The target was a DUF1573 domain-containing protein from Bacteroidales: MLLFNCNEHIYKIYSNQSFEDICSIAYKNEKAFCIVLVDSTQELSRRYCLNLKNKGFVDTSKAIYNIADVNISSNAWYMKWLCPLSLPLTCVFSDTGTLIDLIPGATKETFLYTTEAISDMKITNYHYPNRFKIPKYNAIHLLNQVLKCKMDLNRGMCESAK

The starting design was a 73-residue minibinder: MSPEAKELLEKFAELKAVANPDDPEQQQLLAEMQERIEAVLAIEDESWRKLGIKGTIEVIEALKKMFEEKAKQ

The predicted pose of the binder on its target:
């Protein structure tokens, strides 16, 4: 918490910004960032987005938050990359863009585990039920290697994906 | 076997063919991809299985590009 920093406690939740832009903001601020992956056609996702926009719902002094709606074409790649079990899905990244954790749902536990991931900056073994029944480390390691490849090729990959 | 599952397995075979058998990191990624493929093919819900297959084919293609670039130096 930025205790008694009088310069402004601006509660800001980004929406549908590119991965690179959010990563750049997080890096400049030396903060973790969260991509909150949602499907705006689903009531649970819409309610969670409304909650996130309520001041103080999450601690934006500790991490940068971006809501990414999978129905927007520039966000569709998240679904193919992650193959999530359900949405919302909170994807926690280090300030340098390394995936740390994948936390499903829109519950009190989702907030607790997100806070722990931001604080620990470590890949943990218990927050995400492994949809594919593989060790969580193996899933996150594979995802990070693919993400690194995507970032190296991002202009070409974004155009050819459509 | 469904057409989507057949395509997935063919793409994985292509990935294995370009991998460097002496690169332990590439071999680890192949093992991790094998685990993902087995899990995706085991999904009971047809819609979710098809989505997982499609996404996994794209992940395989990304890894293939990475392995091919490494092979050039």
């Amino acid at each position: 918490m930025l205790l008694f920093n009088c310069n402004e406690h601006i509660y800001k939740i980004y929406s549908n910004q590119s991965f690179e832009d959010i990563c750049s903001i997080a890096y400049k601020n030396e903060k973790a960032f969260c991509i909150v992956l949602v499907d705006s056609t689903q009531e649970l996702s819409r309610r969670y987005c409304l909650n996130l926009k309520n001041k103080g719902f999450v601690d934006t002094s500790k991490a940068i938050y971006n809501i990414a709606d999978v129905n927007i074409s520039s966000n569709a790649w998240y679904m193919k990359w992650l193959c999530p079990l359900s949405l919302p899905l909170t994807c926690v990244f280090s300030d340098t863009g390394t995936l740390i954790d994948l936390i499903p749902g829109a519950t009190k536990e989702t907030f607790l585990y997100t806070t722990e991931a931001i604080s620990d900056m470590k890949i943990t073994n218990y927050h995400y039920p492994n949809r594919f029944k593989i060790p969580k480390y193996n899933a996150i390691h594979l995802l990070n290697q693919v993400l690194k490849c995507k970032m190296d090729l991002n202009r070409g990959m974004c155009e050819s994906a459509k | 076997m469904s057409p989507e599952a057949k395509e997935l397995l063919e793409k994985f075979a292509e990935l294995k063919a370009v991998a460097n058998p002496d690169d332990p990191e590439q071999q680890q990624l192949l093992a991790e991809m094998q685990e993902r493929i087995e899990a995706v093919l085991a999904i009971e819900d047809e819609s979710w299985r098809k989505l997982g297959i499609k996404g996994t084919i794209e992940v395989i293609e990304a890894l293939k590009k990475m392995f091919e670039e490494k092979a050039k130096q």

The site comprised two parts of the target: the stretch from M79 to L85, and a helix carrying N138, H141, L142, Q145 and V146. The binder lay across both with its helices 2 and 3. All structures and binding effects described here were computed, not measured at the bench. Each step edited the best design so far, called the baseline.

## Step 1: A62I

The A62I variant seemed, in the prediction, to bind more strongly than the starting design. On helix 3, A62 had only grazed target V146 and C149, whereas isoleucine packed against both. The larger nonpolar side chain probably filled spare room there. A62I was carried forward.

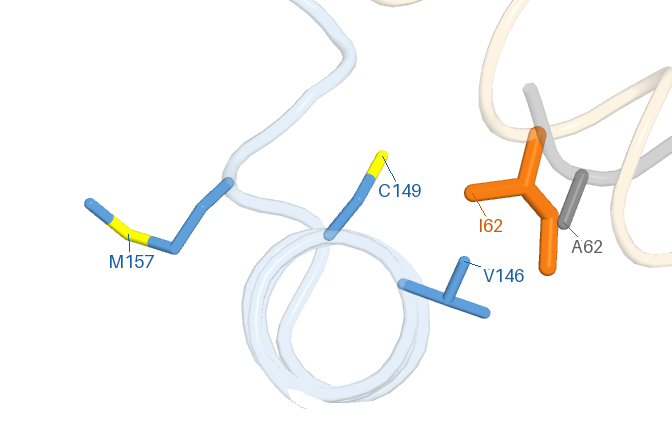
A62I near target V146 and C149, with the old side chain gray, the new one orange and target residues blue. Only one of the repeated predictions is pictured each time, with dashes for its possible hydrogen bonds; the description keeps to bonds found in a majority of the models.

## Step 2: L63N and E69I

The call for L63N with E69I was that predicted binding fell sharply. On helix 3, L63 had rested on target L142 and V146; asparagine hydrogen-bonded to target Q145 instead. The binder shifted, and its Q28 and L29 lost contacts. Position 69 made no steady contact in either form, so the lost hydrophobic packing was the likelier cause. Neither edit was kept.

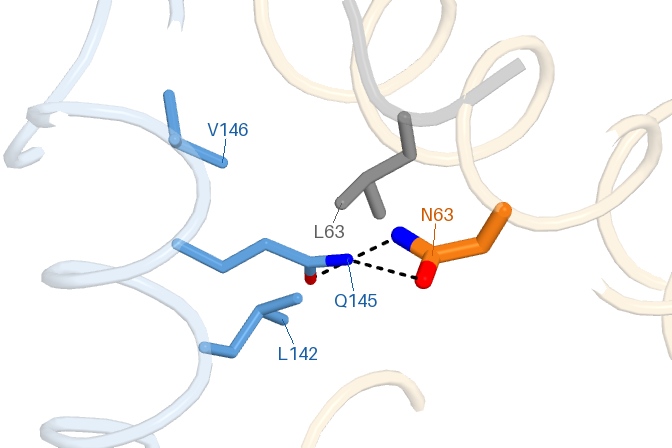
L63N beside target L142, Q145 and V146.

## Step 3: E32N and G52E

E32N with G52E yielded a binder expected to grip far less firmly than the baseline. E32, on helix 2, had packed against and hydrogen-bonded to target H141 and L142, while G52, on helix 3, brushed target C83. The variant could not be placed reliably, leaving each edit's share unclear. Both were dropped.

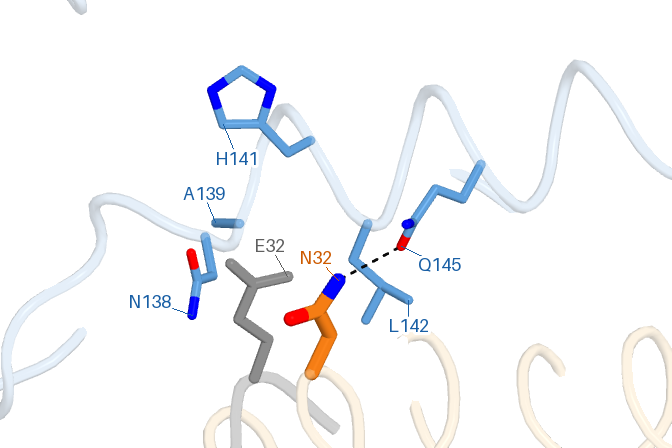
E32N among target N138, H141 and L142.

## Step 4: L29I and R36E

Where L29I and R36E were made, modelled affinity plunged. On helix 2, L29 had lain against target H141, L142 and Q145, and R36 had hydrogen-bonded to the backbone of target K80 and W81. Glutamate cannot donate those bonds, which may explain why no dependable pose emerged, though L29I could have contributed. The baseline stood.

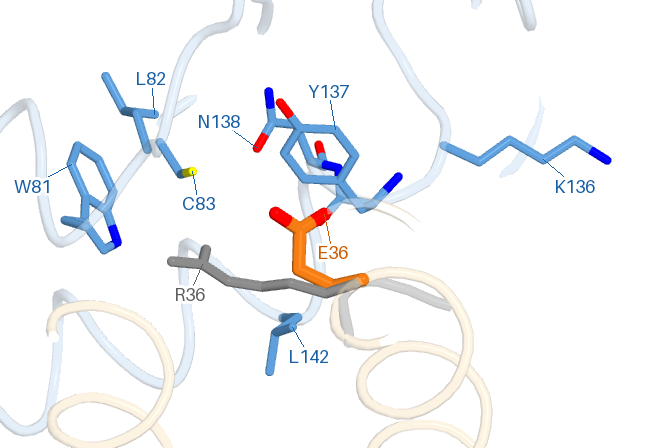
R36E, laid onto the earlier design's pose, near target W81 and Y137.

## Step 5: V59M and I62V

Once V59M and I62V were introduced, the predicted interaction strengthened. On helix 3, M59 kept valine's contact with target V146 and also reached L142. V62 still covered target V146 and C149 and added K150. Binder M66 gained target C149, while binder I43 and L63 lost target L85 and L142, respectively. Redistributing nonpolar bulk may have improved the fit. Both edits entered the baseline.

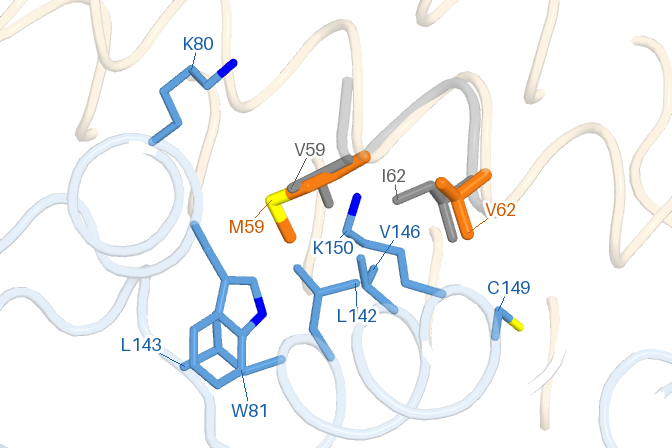
V59M and I62V facing target L142, V146, C149 and K150.

## Step 6: G55P and Q73N

In the G55P and Q73N mutant, computed binding was greatly diminished. G55 had sat close to target K80, whereas the binder's terminal Q73 had no steady partner. No reliable complex was found, plausibly because proline distorted helix 3 or crowded the target. Both edits were discarded.

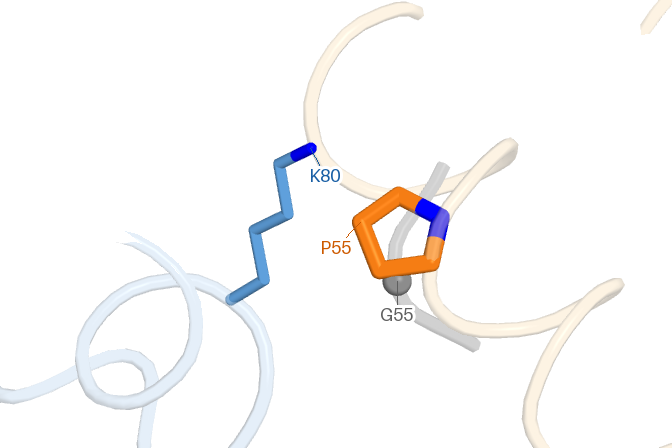
G55P next to target K80.

## Step 7: E32A and Q73M

The variant with E32A and Q73M appeared, as modelled, to bind much less strongly than the baseline. Alanine touched target N138 and L142 but gave up glutamate's hydrogen bonds and its packing against target A139 and H141. Position 73 stayed unengaged, suggesting that the smaller side chain at 32 was responsible. Neither edit was retained.

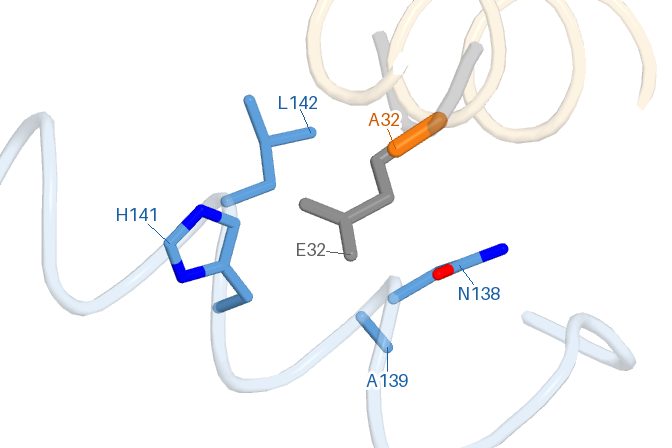
E32A beside target N138, A139, H141 and L142.

## Step 8: E32I and M59I

E32I with M59I gave a binder predicted to hold the target more firmly. I32 packed against target N138 and L142 without glutamate's hydrogen bonds, and I59 exchanged target L142 for W81 while keeping V146. Binder M66 gained target Q145, and binder R36 lost its bond to the target K80 backbone. Alanine at 32 had met the same partners, so isoleucine's greater bulk may have mattered, but the gain could also have come from I59. Both edits were carried forward.

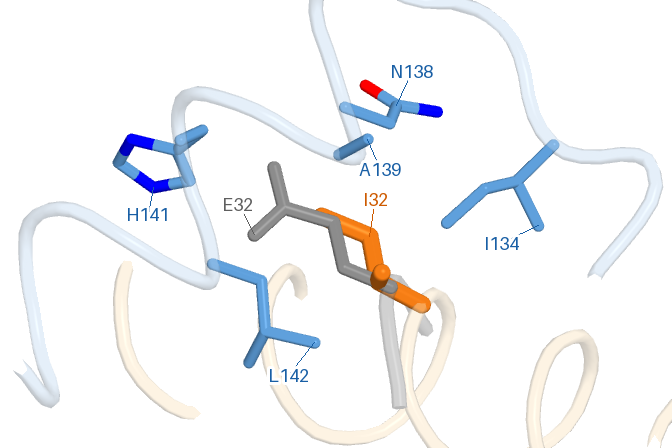
E32I among target N138, H141 and L142.

## Step 9: L29V

With L29V, expected affinity dropped steeply. Leucine had packed against target L142 and Q145, which valine only skimmed. Valine is shorter and less suited to a helix, and the lost reach probably loosened this end of helix 2. L29 stayed.

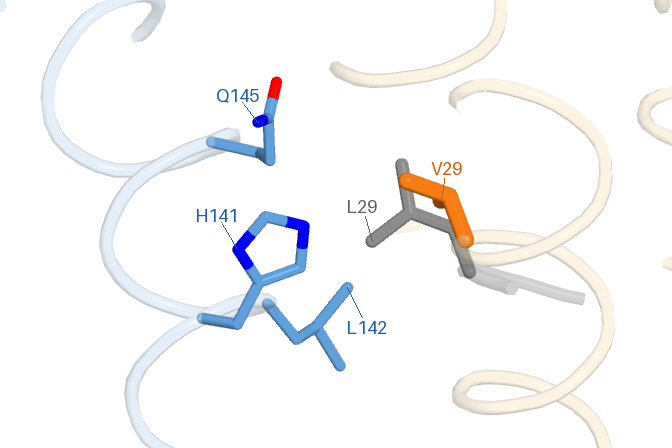
L29V opposite target H141, L142 and Q145.

## Step 10: M33R and G55Q

After M33R and G55Q went in, the modelled interaction weakened severely. M33, on helix 2, had covered target L142, and G55 had grazed target K80 and W81. The variant had no trustworthy placement. A charge against leucine or crowding at 55 could each account for that. The baseline was unchanged.

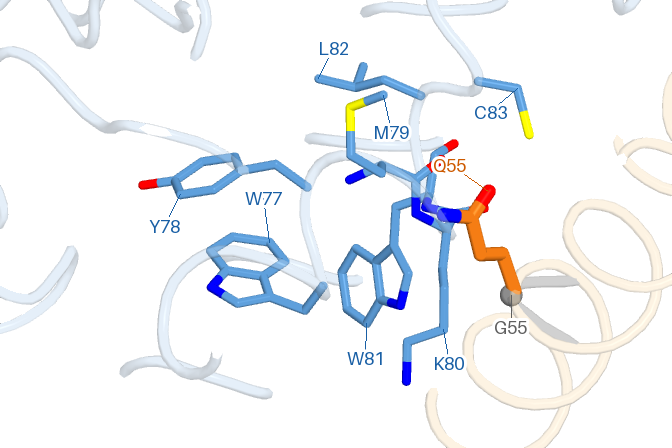
G55Q, laid onto the earlier design's pose, near target M79, K80 and W81.

## Step 11: I32S and L51T

The I32S and L51T mutant showed much reduced predicted binding. Serine lost isoleucine's hold on target N138 and L142, whereas T51, on helix 3, kept leucine's contacts with target M79 and K80. The binder shifted, its R36 regaining the target K80 backbone but leaving F132. As with alanine, too little bulk at 32 seemed the likelier cause. Both edits were dropped.

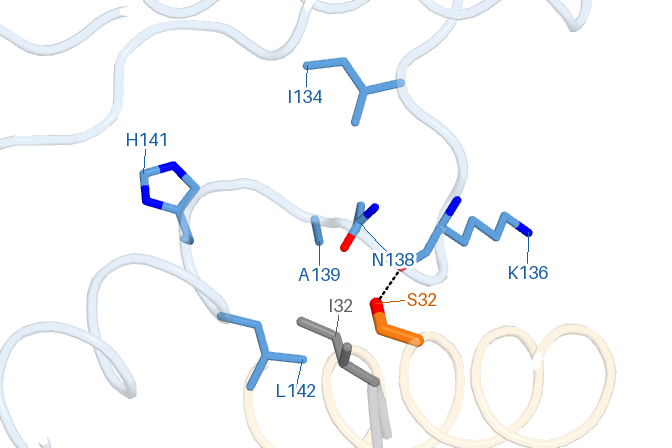
I32S near target N138 and L142.

## Step 12: E25A and K54Y

The E25A and K54Y variant seemed to bind less strongly than the baseline in the prediction. On helix 2, alanine removed E25's faint contacts with target H141 and Q145. On helix 3, K54 had lain along target K80, which tyrosine scarcely reached, perhaps because a rigid ring adapts less readily than a flexible chain. Neither edit was kept.

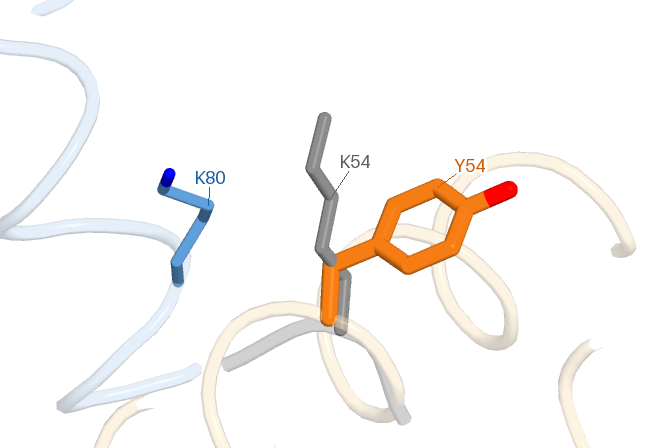
K54Y beside target K80.

## Step 13: I59P

For I59P, the computed verdict was that binding went far down. Isoleucine had bridged both parts of the site through target W81 and V146, and with proline no convincing pose remained. Proline lacks the backbone hydrogen a helix needs, so it probably disturbed helix 3 as well as that bridge. I59 stayed.

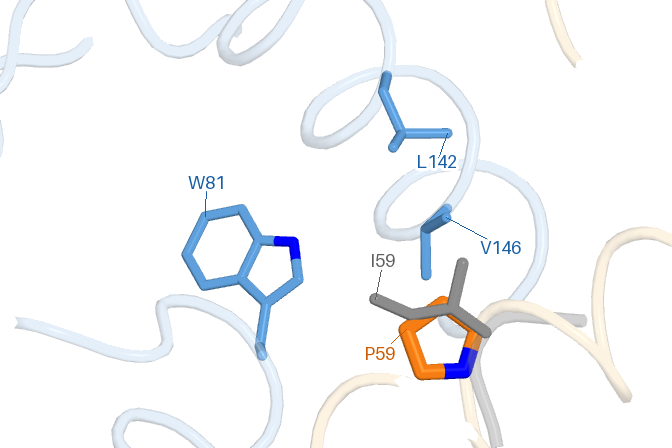
I59P with target W81, L142 and V146.

## Step 14: R36Y

R36Y produced a binder expected to grip far more loosely. Arginine had hydrogen-bonded to the target W81 backbone and packed against F132; the tyrosine variant could not be positioned with confidence. Together with step 4, this suggested a need for a long, flexible hydrogen-bond donor. R36 was retained.

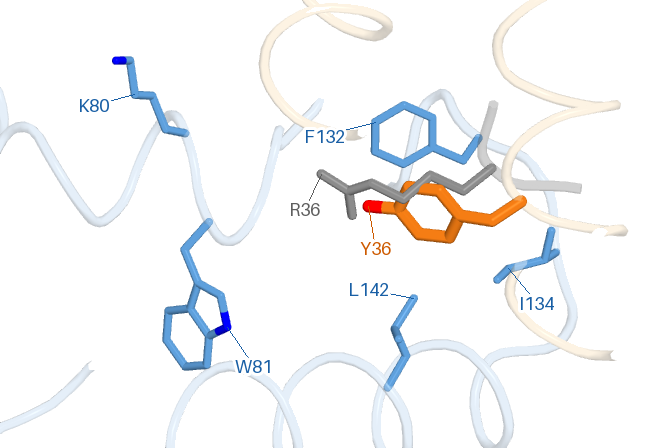
R36Y near target K80, W81 and F132.

## Step 15: E58F

Where E58F was made, predicted affinity fell heavily. E58, on helix 3, had formed a salt bridge with target K80 and a hydrogen bond to W81. Phenylalanine packed against both but could make neither bond, and binder R36 also lost its bond to target W81. New contacts with target L85 and L153 apparently did not compensate. The edit was discarded.

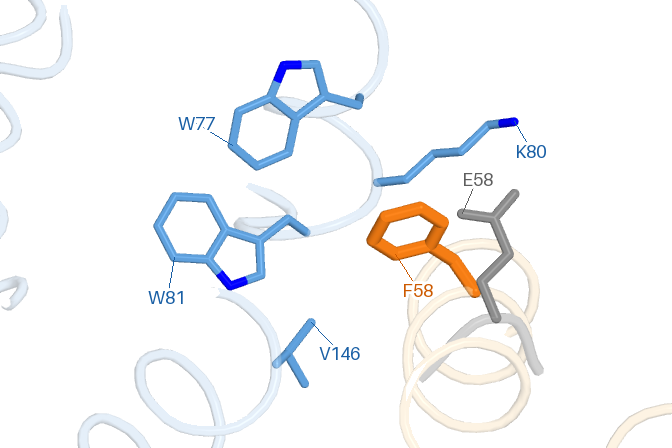
E58F facing target K80 and W81.

## Step 16: G55E and E58V

Once G55E and E58V were introduced, the computed interaction became much weaker. No reliable pose was available to inspect, but valine could not have kept E58's bonds to target K80 and W81. Glutamate may also have been too large where G55 approached those residues. The baseline stood.

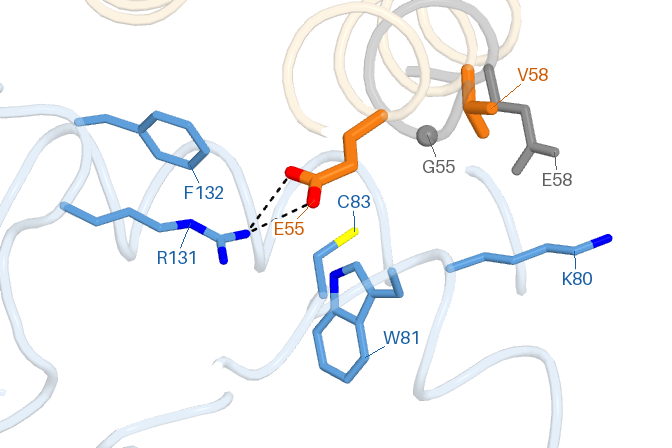
G55E and E58V near target K80, W81 and C83.

## Step 17: E58D and V62L

In the E58D and V62L mutant, modelled binding was sharply diminished. Aspartate kept the charge but, being one carbon shorter, hardly met target K80 and lost both the salt bridge and the bond to W81. L62 kept target C149 but lost V146, and binder W48, I59 and L63 each lost a contact. Short reach at 58, poor shape at 62 or both may have been responsible. Neither edit was kept.

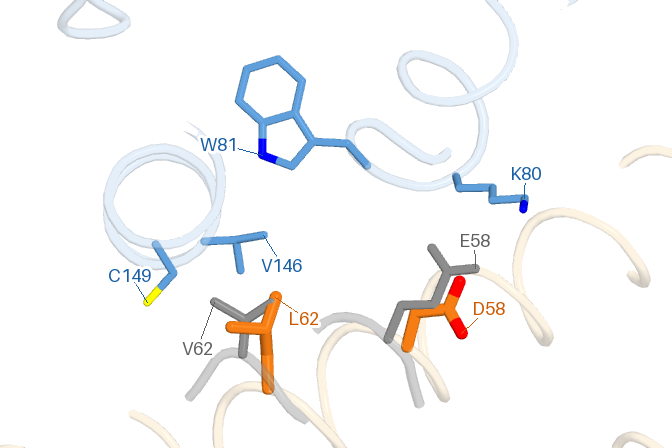
E58D and V62L with target K80, W81, V146 and C149.

## The resulting design

The best design came from step 8. It differed from the start by E32I, V59I and A62V and was predicted to bind far better, with a confidently modelled interface.

Its sequence was: MSPEAKELLEKFAELKAVANPDDPEQQQLLAIMQERIEAVLAIEDESWRKLGIKGTIEIIEVLKKMFEEKAKQ

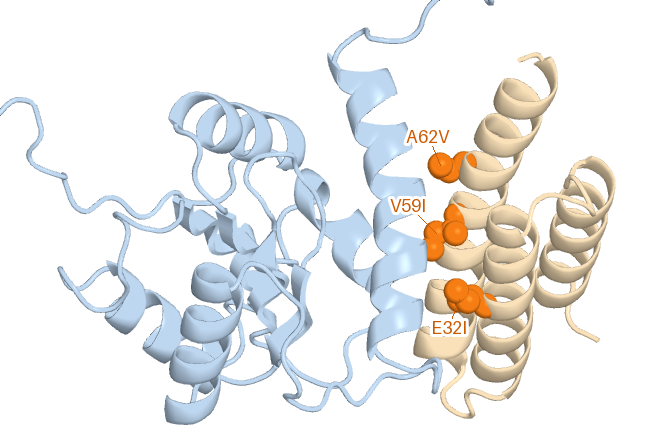
The whole final complex, with the target pale blue, the binder pale orange and side chains that differ from the start as orange spheres.

## What the target wanted

The predictions favored nonpolar side chains against the target helix bearing L142, V146 and C149. Binder L29, I32 and M33 surrounded target L142, while binder I59, V62 and L63 covered target V146. Small or polar replacements at 29, 32, 33 and 63 fared poorly, although only L29V was tested alone.

Around target K80 and W81, they favored polar groups with enough reach: arginine at binder position 36 for the target backbone, and glutamate at 58 for the salt bridge and hydrogen bond. Binder W48, L51 and K54 supplied packing nearby.

They argued against proline in helix 3, aromatic rings at 36 or 58, and a shorter side chain at 58. Glycine looked safest at 55, though every replacement there came with a second edit.